User: The target is a phage envelope protein from Lactobacillales, possibly a single domain of it.

Target sequence: MGLDYQEIEKIINNETNAGGFAELIKNFKEIGVSHYEYRVAAGMYRYYDEDSSIDIQFNGIPKPVVPIESAEKIKQAVKRAQAGEITFEQFTELAGEAGIAYWATDISKMVVNYYGIQGSLLLSEPISEV

Starting 84-residue minibinder: MKKNSNLKKMLKEIKNQIEKLIKYLEEKLKKEGKLSEEGRKIFKLLKNAYNFLEYIEKKGMYSFFILLFLKEMYKAAEYMLKKE

Predicted starting complex, target first:
């Protein structure tokens, strides 16, 4: 009975997450998507293939984007989302309150980059930090 | 427990949407006898995503960023299926 639950969880997570998630990344690339964005004011996704971009007016939830960028506010919103304290819609609202125009997922680098309305990169977070 | 409540809801919503897309492709396969090359790639992606979501659900290993990625992935897949 001396097994550490957290140690067992880390072993299983590393083994399965690395294999299962990596296969999902490969599958996603195979359907043609190189990276994509969520645009906060419009409430919509924009997907890119190798040669072009496709603007998809999707069923997102538009939220106001304030003109003052705040790296601290988007950091706090990300932390609250990671902790499970807020919903996706609440996250998009907080991103707008932080001055985030869009975030972009770079599948090749496995990062999410949060860009402000004035063009600044305000936050970069690894996807695999789970 | 309450810490993961929103993430559990997000996971279940994503699973339900992926399952609907999988069922759509299964019905198409039964009616037409095959899927297009793109349809087959999307089917593979969705099946693997569903299995991965079941794994993390059973282990209780919720992550907002993983779930967000999976949501954005099935949205792309849904769009591509509508283009066919």
């Amino acid at each position: 009975m001396g097994l550490d639950y957290q140690e067992i969880e880390k072993i299983i997570n590393n083994e399965t997450n690395a294999g299962g998630f990596a296969e999902l990344i490969k599958n996603f690339k195979e359907i043609g998507v190189s990276h994509y964005e969520y645009r906060v004011a419009a409430g919509m996704y924009r997907y890119y293939d190798e040669d072009s971009s496709i603007d998809i007016q999707f069923n997102g939830i538009p939220k106001p984007v304030v003109p003052i960028e705040s790296a601290e506010k988007i950091k706090q919103a990300v932390k609250r989302a990671q902790a499970g304290e807020i919903t996706f819609e609440q996250f998009t609202e907080l991103a707008g309150e932080a001055g985030i125009a869009y975030w972009a997922t770079d599948i090749s680098k496995m990062v999410v980059n949060y860009y402000g309305i004035q063009g600044s990169l305000l936050l970069s977070e690894p996807i695999s930090e789970v | 427990m309450k810490k993961n409540s929103n993430l559990k809801k997000m996971l279940k919503e994503i699973k339900n949407q992926i399952e609907k897309l999988i069922k759509y492709l299964e019905e198409k396969l039964k009616k037409e006898g095959k899927l297009s090359e793109e349809g087959r790639k999307i089917f593979k992606l969705l099946k693997n995503a569903y299995n991965f979501l079941e794994y993390i659900e059973k282990k209780g290993m919720y992550s907002f960023f993983i779930l967000l990625f999976l949501k954005e992935m099935y949205k792309a897949a849904e769009y591509m299926l509508k283009k066919e």

What is the site like?

Advisor: It is largely hydrophobic, including target Phe21, Leu24, Phe28, Tyr36 and Tyr47, and is met mainly by the binder's second and third helices. All structures and outcomes here are computed predictions, not measurements.

User: What's the verdict on changing binder serine 63 to tryptophan, phenylalanine 64 to tyrosine and methionine 73 to phenylalanine?

Advisor: Unfavourable, with weaker predicted binding. In helix 3, Phe64 originally meets target Ala81 and Phe91, and Met73 meets target Leu24 and Phe28; loop residue Ser63 has no lasting partner. Extra bulk may crowd the interface, but the variant's placement is uncertain.

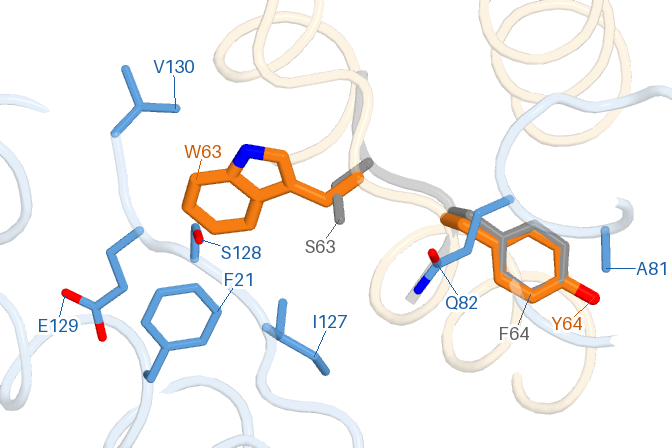
Phenylalanine 64 to tyrosine and serine 63 to tryptophan, old side chains gray and new orange, with target residues including Ala81 and Gln82 in blue. In every panel, a dashed line is a polar contact in that particular model; a bond that most other predictions lack is treated as absent in the text.

User: My colleague expects asparagine 6 to tyrosine with leucine 45 to histidine to bind more poorly. Is that so?

Advisor: Yes, the prediction agrees. Asn6 in helix 1 hydrogen-bonds to the backbone of target Gly84 and Glu85, while Leu45 in helix 2 lies against target Asn27, Phe28 and Ile31. Either fit could suffer, though no reliable arrangement emerges.

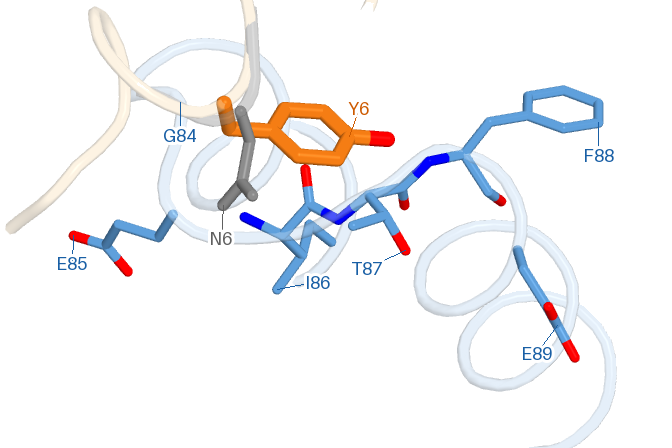
Asparagine 6 to tyrosine, overlaid on the earlier pose near target Gly84 and Glu85.

User: Should leucine 68 to glutamate be considered a downgrade?

Advisor: Yes, a predicted downgrade. Leu68 in helix 3 rests against target Phe88 and Trp103. The variant cannot be placed reliably, but giving up hydrophobic contact with nothing in return plausibly hurts.

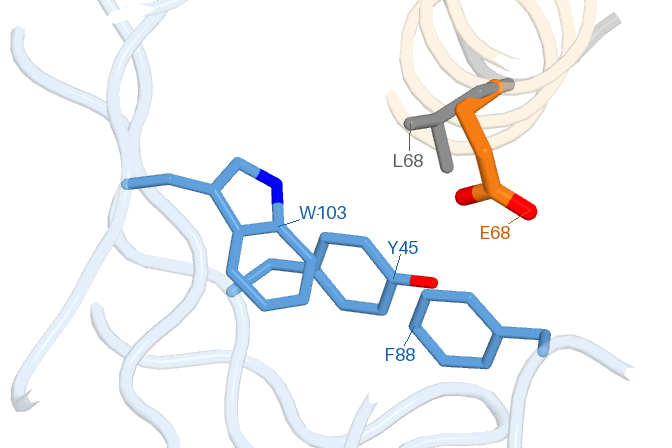
Leucine 68 to glutamate near target Phe88 and Trp103.

User: Characterise the effect of leucine 45 to lysine, leucine 70 to glutamate and methionine 80 to valine.

Advisor: Strongly unfavourable: modelled binding suffers greatly. Leu45 and helix 3's Met80 both cover target Ile31, while Leu70 grazes target Leu24. Charges probably suit this oily patch poorly, although the new geometry is unresolved.

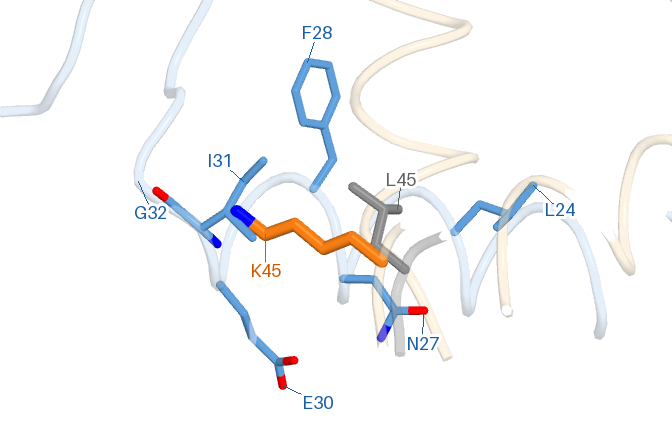
Leucine 45 to lysine, overlaid on the earlier pose near target Phe28 and Ile31.

User: What's the verdict on lysine 3 to threonine, phenylalanine 52 to tryptophan and phenylalanine 64 to serine?

Advisor: Unfavourable, with much weaker predicted binding and no dependable pose. Loop residue Lys3 only brushes target Ala83, whereas Phe52 in helix 2 fits against target Gly20, Phe21 and Leu24. Enlarging that ring or removing Phe64's could be responsible.

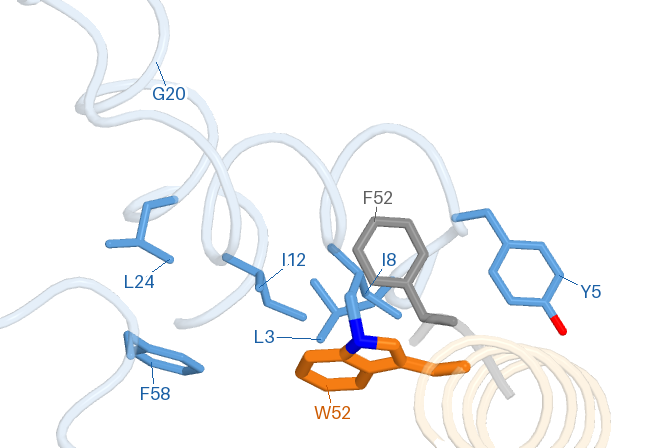
Phenylalanine 52 to tryptophan with target Gly20 and Leu24.

User: Is asparagine 48 to tryptophan with phenylalanine 64 to valine worse, as my colleague thinks?

Advisor: Yes, it is predicted to be far worse. The changes remove helix 2's amide that hydrogen-bonds to target Asn27 and the ring that meets target Phe91. Both may matter; where the replacements sit is unclear.

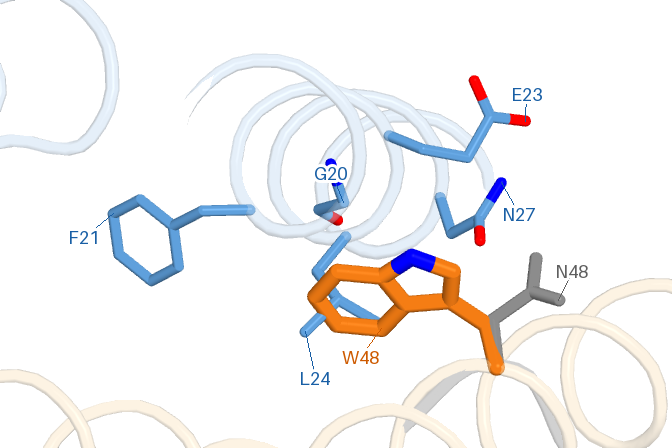
Asparagine 48 to tryptophan, overlaid on the earlier pose near target Leu24 and Asn27.

User: Is phenylalanine 65 to tyrosine a downgrade?

Advisor: No, a predicted upgrade, and it replaces the start as the baseline. In helix 3, Phe65 touches target Val78 and Gln82. Tyrosine keeps Val78, reaches target Val112, Tyr114, Glu125 and Ile127, and hydrogen-bonds to Tyr114. A hydroxyl-bearing ring seems to fit this partly polar pocket more fully.

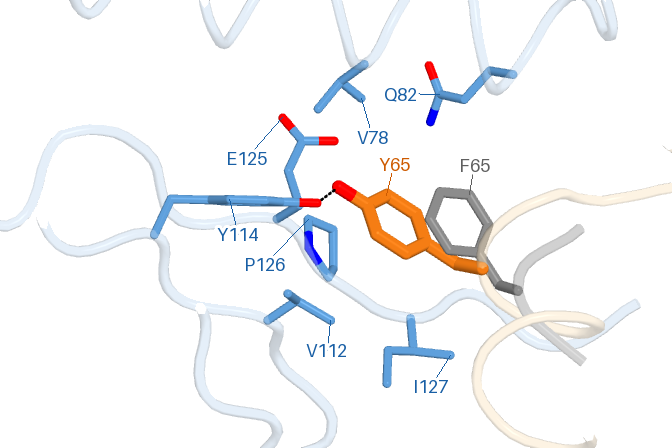
Phenylalanine 65 to tyrosine among target Val78, Tyr114 and Glu125.

User: Characterise leucine 35 to tyrosine with methionine 61 to tyrosine.

Advisor: Very unfavourable: computed binding falls sharply. Both sit in loops, Leu35 without a regular partner and Met61 against target Val130. With no trustworthy pose for the variant, the contacts leave the drop unexplained.

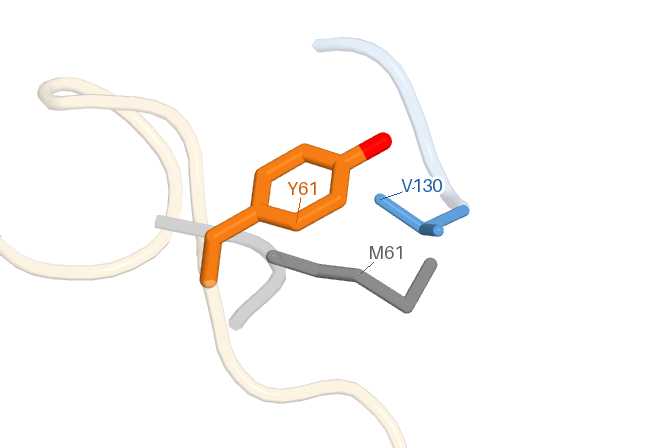
Methionine 61 to tyrosine with target Val130.

User: What's the verdict on glutamate 72 to arginine with methionine 80 to isoleucine?

Advisor: Unfavourable, with weaker binding expected. In helix 3, Arg72 stays among target Tyr36, Tyr45 and Tyr47 but lacks glutamate's hydrogen bond to Tyr36. Ile80 still meets target Ile31. The longer, positive side chain may suit the tyrosines less well, though neither change is isolated.

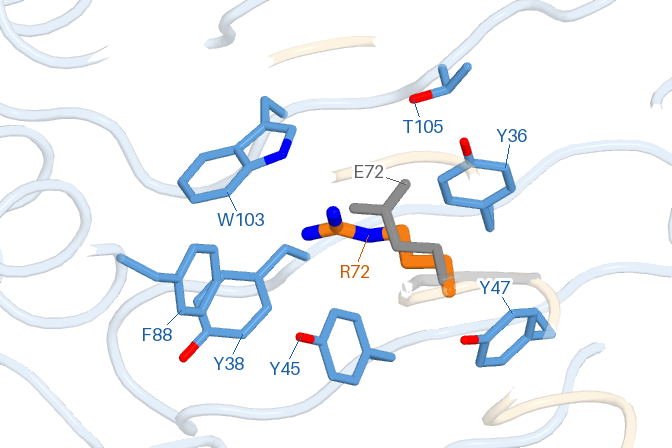
Glutamate 72 to arginine among target Tyr36, Tyr45 and Tyr47.

User: My colleague expects leucine 35 to aspartate, phenylalanine 69 to isoleucine and lysine 71 to leucine to weaken binding. Do they?

Advisor: Yes, greatly, in the prediction. Phe69 in helix 3 nestles among target Phe21, Leu24, Ile25 and Phe28, while Lys71 only skims target Phe88 and Leu35 has no partner. Losing the ring is the likeliest cause, but the variant's position is uncertain.

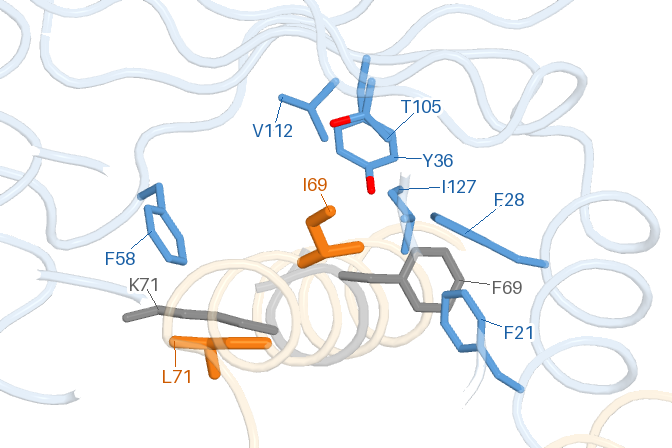
Phenylalanine 69 to isoleucine and lysine 71 to leucine, overlaid on the earlier pose with target Phe21, Phe28 and Phe58.

User: Does leucine 29 to glutamate count as a downgrade?

Advisor: No, essentially a lateral move in the model. Neither residue at this helix 1 position consistently touches the target, and the baseline keeps leucine.

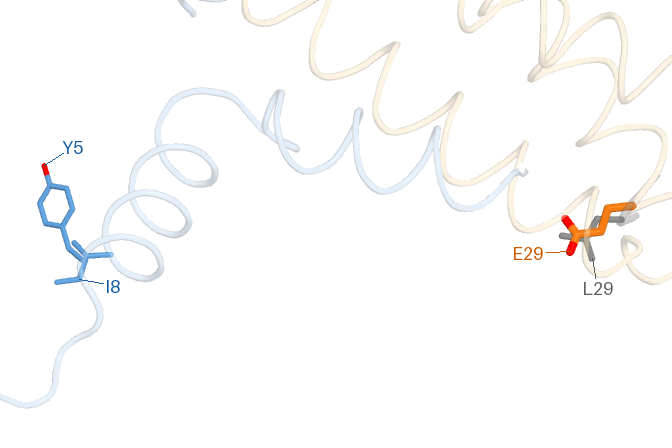
Leucine 29 to glutamate with target Tyr5 and Ile8.

User: Characterise phenylalanine 52 to tyrosine, serine 63 to aspartate and lysine 71 to glutamine.

Advisor: Favourable: predicted binding improves, and all three join the baseline. Tyr52 still covers target Gly20, Phe21 and Leu24. Asp63 and Gln71, whose predecessors hardly engage, hydrogen-bond to target Gln82 and Tyr45 respectively, and binder Tyr65 adds a bond to target Glu125. These polar pairings may share the credit.

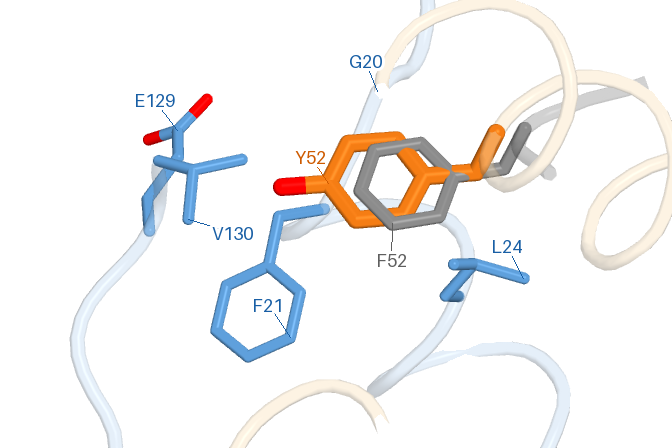
Phenylalanine 52 to tyrosine beside target Gly20, Phe21 and Leu24.

User: What's the verdict on tyrosine 52 to glutamine with tyrosine 65 to phenylalanine?

Advisor: Unfavourable, with far weaker modelled binding. Gln52 loses target Phe21, and Phe65 loses target Val112, Tyr114 and Glu125, hydrogen bonds included. Reduced aromatic packing at both positions probably contributes.

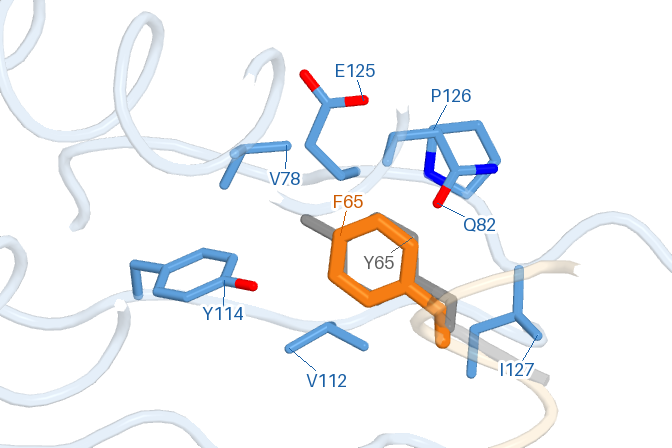
Tyrosine 65 to phenylalanine among target Val78, Tyr114 and Glu125.

User: Is leucine 45 to histidine with alanine 77 to isoleucine worse, as my colleague suspects?

Advisor: Yes, much worse by prediction, with no settled pose. Histidine brings polarity to Leu45's place against target Phe28 and Ile31. Ala77 in helix 3 just reaches that same Ile31, so isoleucine might crowd it.

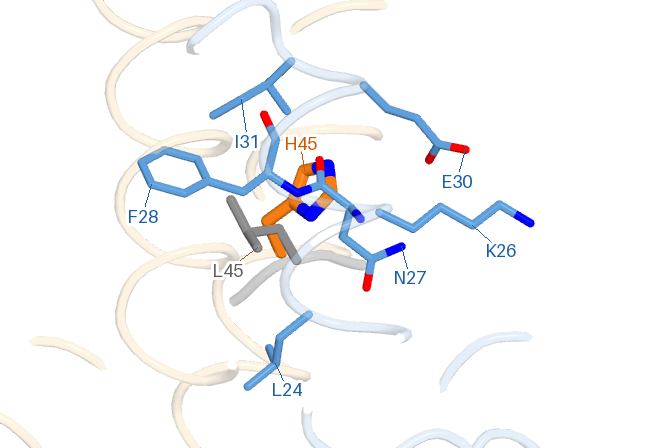
Leucine 45 to histidine, overlaid on the earlier pose near target Phe28 and Ile31.

User: Should we consider methionine 61 to glutamate with methionine 73 to leucine a downgrade?

Advisor: No, a predicted lateral move, so the baseline stands. Glu61 largely lets go of target Val130, while Leu73 preserves methionine's hydrophobic contact with target Leu24 and Phe28.

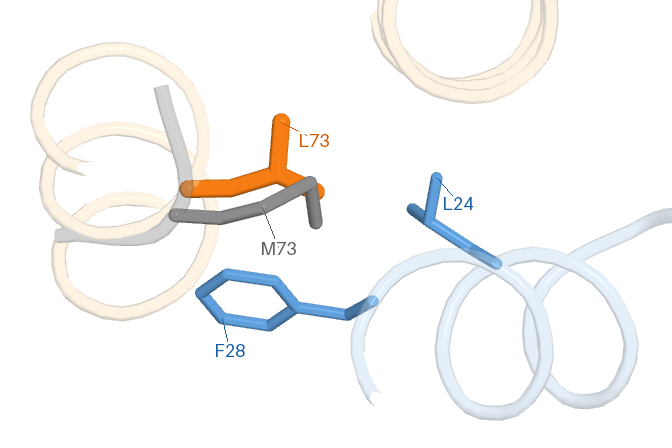
Methionine 73 to leucine beside target Leu24 and Phe28.

User: Characterise aspartate 63 to asparagine.

Advisor: Unfavourable: computed binding suffers. Asn63 still touches target Val130 but loses the hydrogen bond to target Gln82. The side chains are similar in size, suggesting that the charged carboxylate is the better acceptor here.

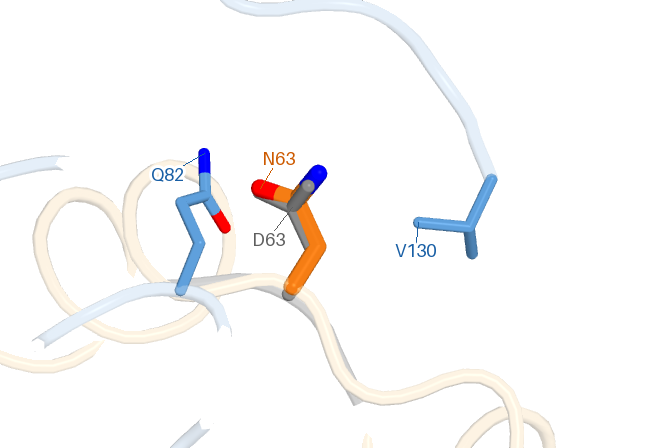
Aspartate 63 to asparagine near target Gln82 and Val130.

User: What's the verdict on leucine 68 to glutamate with lysine 75 to isoleucine?

Advisor: Favourable: predicted binding improves greatly, and both enter the baseline. In helix 3, Ile75 keeps target Tyr45 and Phe58, trading lysine's hydrogen bond to target Asn59 for contact with target Tyr47 and Ile56. Glu68 only grazes target Phe88 and Trp103, and binder Tyr65 loses its hydrogen bonds. Since Glu68 alone hurts the starting design, Ile75's hydrophobic fit probably drives the gain, though it is untested alone.

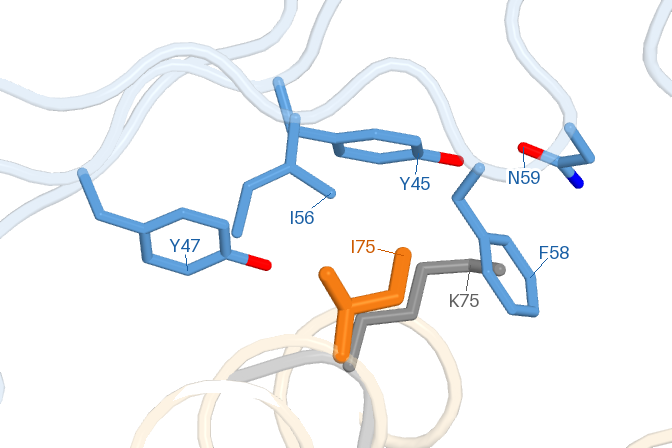
Lysine 75 to isoleucine among target Tyr45, Tyr47, Ile56 and Phe58.

User: My colleague expects arginine 40 to lysine with alanine 76 to isoleucine to bind more poorly. Is that true?

Advisor: No, it is predicted to bind more strongly, and both are kept. Position 40 in helix 2 makes no sustained contact either way. In helix 3, Ile76 meets target Phe28 and Tyr47 as alanine does, perhaps filling the space better. Binder Asn6 also gains bonds to the target backbone, while binder Glu72 loses its bond to target Tyr36.

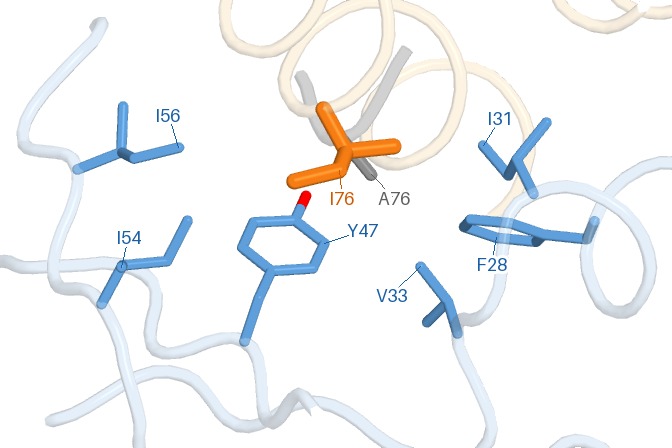
Alanine 76 to isoleucine beside target Phe28 and Tyr47.

User: Which design is best overall, and what does this target want?

Advisor: That last variant, predicted to bind far better than the start: MKKNSNLKKMLKEIKNQIEKLIKYLEEKLKKEGKLSEEGKKIFKLLKNAYNYLEYIEKKGMYDFYILEFLQEMYIIAEYMLKKE

It carries Lys40, Tyr52, Asp63, Tyr65, Glu68, Gln71, Ile75 and Ile76. Its interface is confidently modelled, with Tyr65's hydrogen bonds present again.

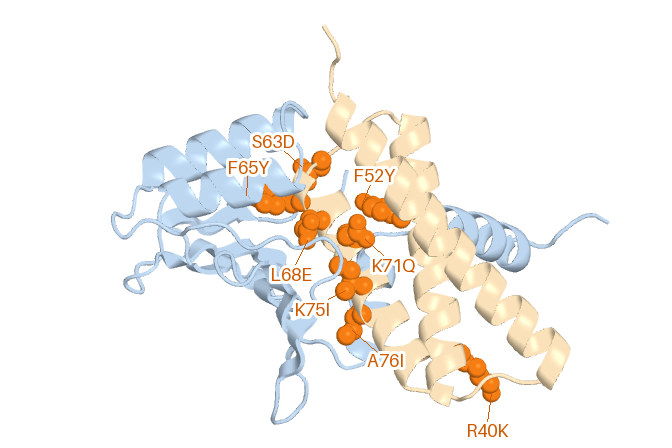
The final complex, target pale blue and binder pale orange, with side chains that differ from the start as orange spheres.

The predictions favour a hydrophobic face on binder helix 3: rings at Phe64, Tyr65 and Phe69, methionine or leucine at 73, and isoleucines at 75 and 76 against the target's aromatics. Helix 2 supports it with Leu45 and a phenylalanine-sized ring at 52.

Around that face, they favour matched polar groups: binder Asn6 at the target backbone, Asp63 at target Gln82, Tyr65's hydroxyl near target Tyr114 and Glu125, and Glu72 among the target's tyrosines.

They disfavour asparagine at binder position 63 and giving up Leu68 without compensation. Polar residues at 45, arginine at 72 and losing the rings at 52, 64 or 69 also look best avoided, although that evidence comes from combined changes.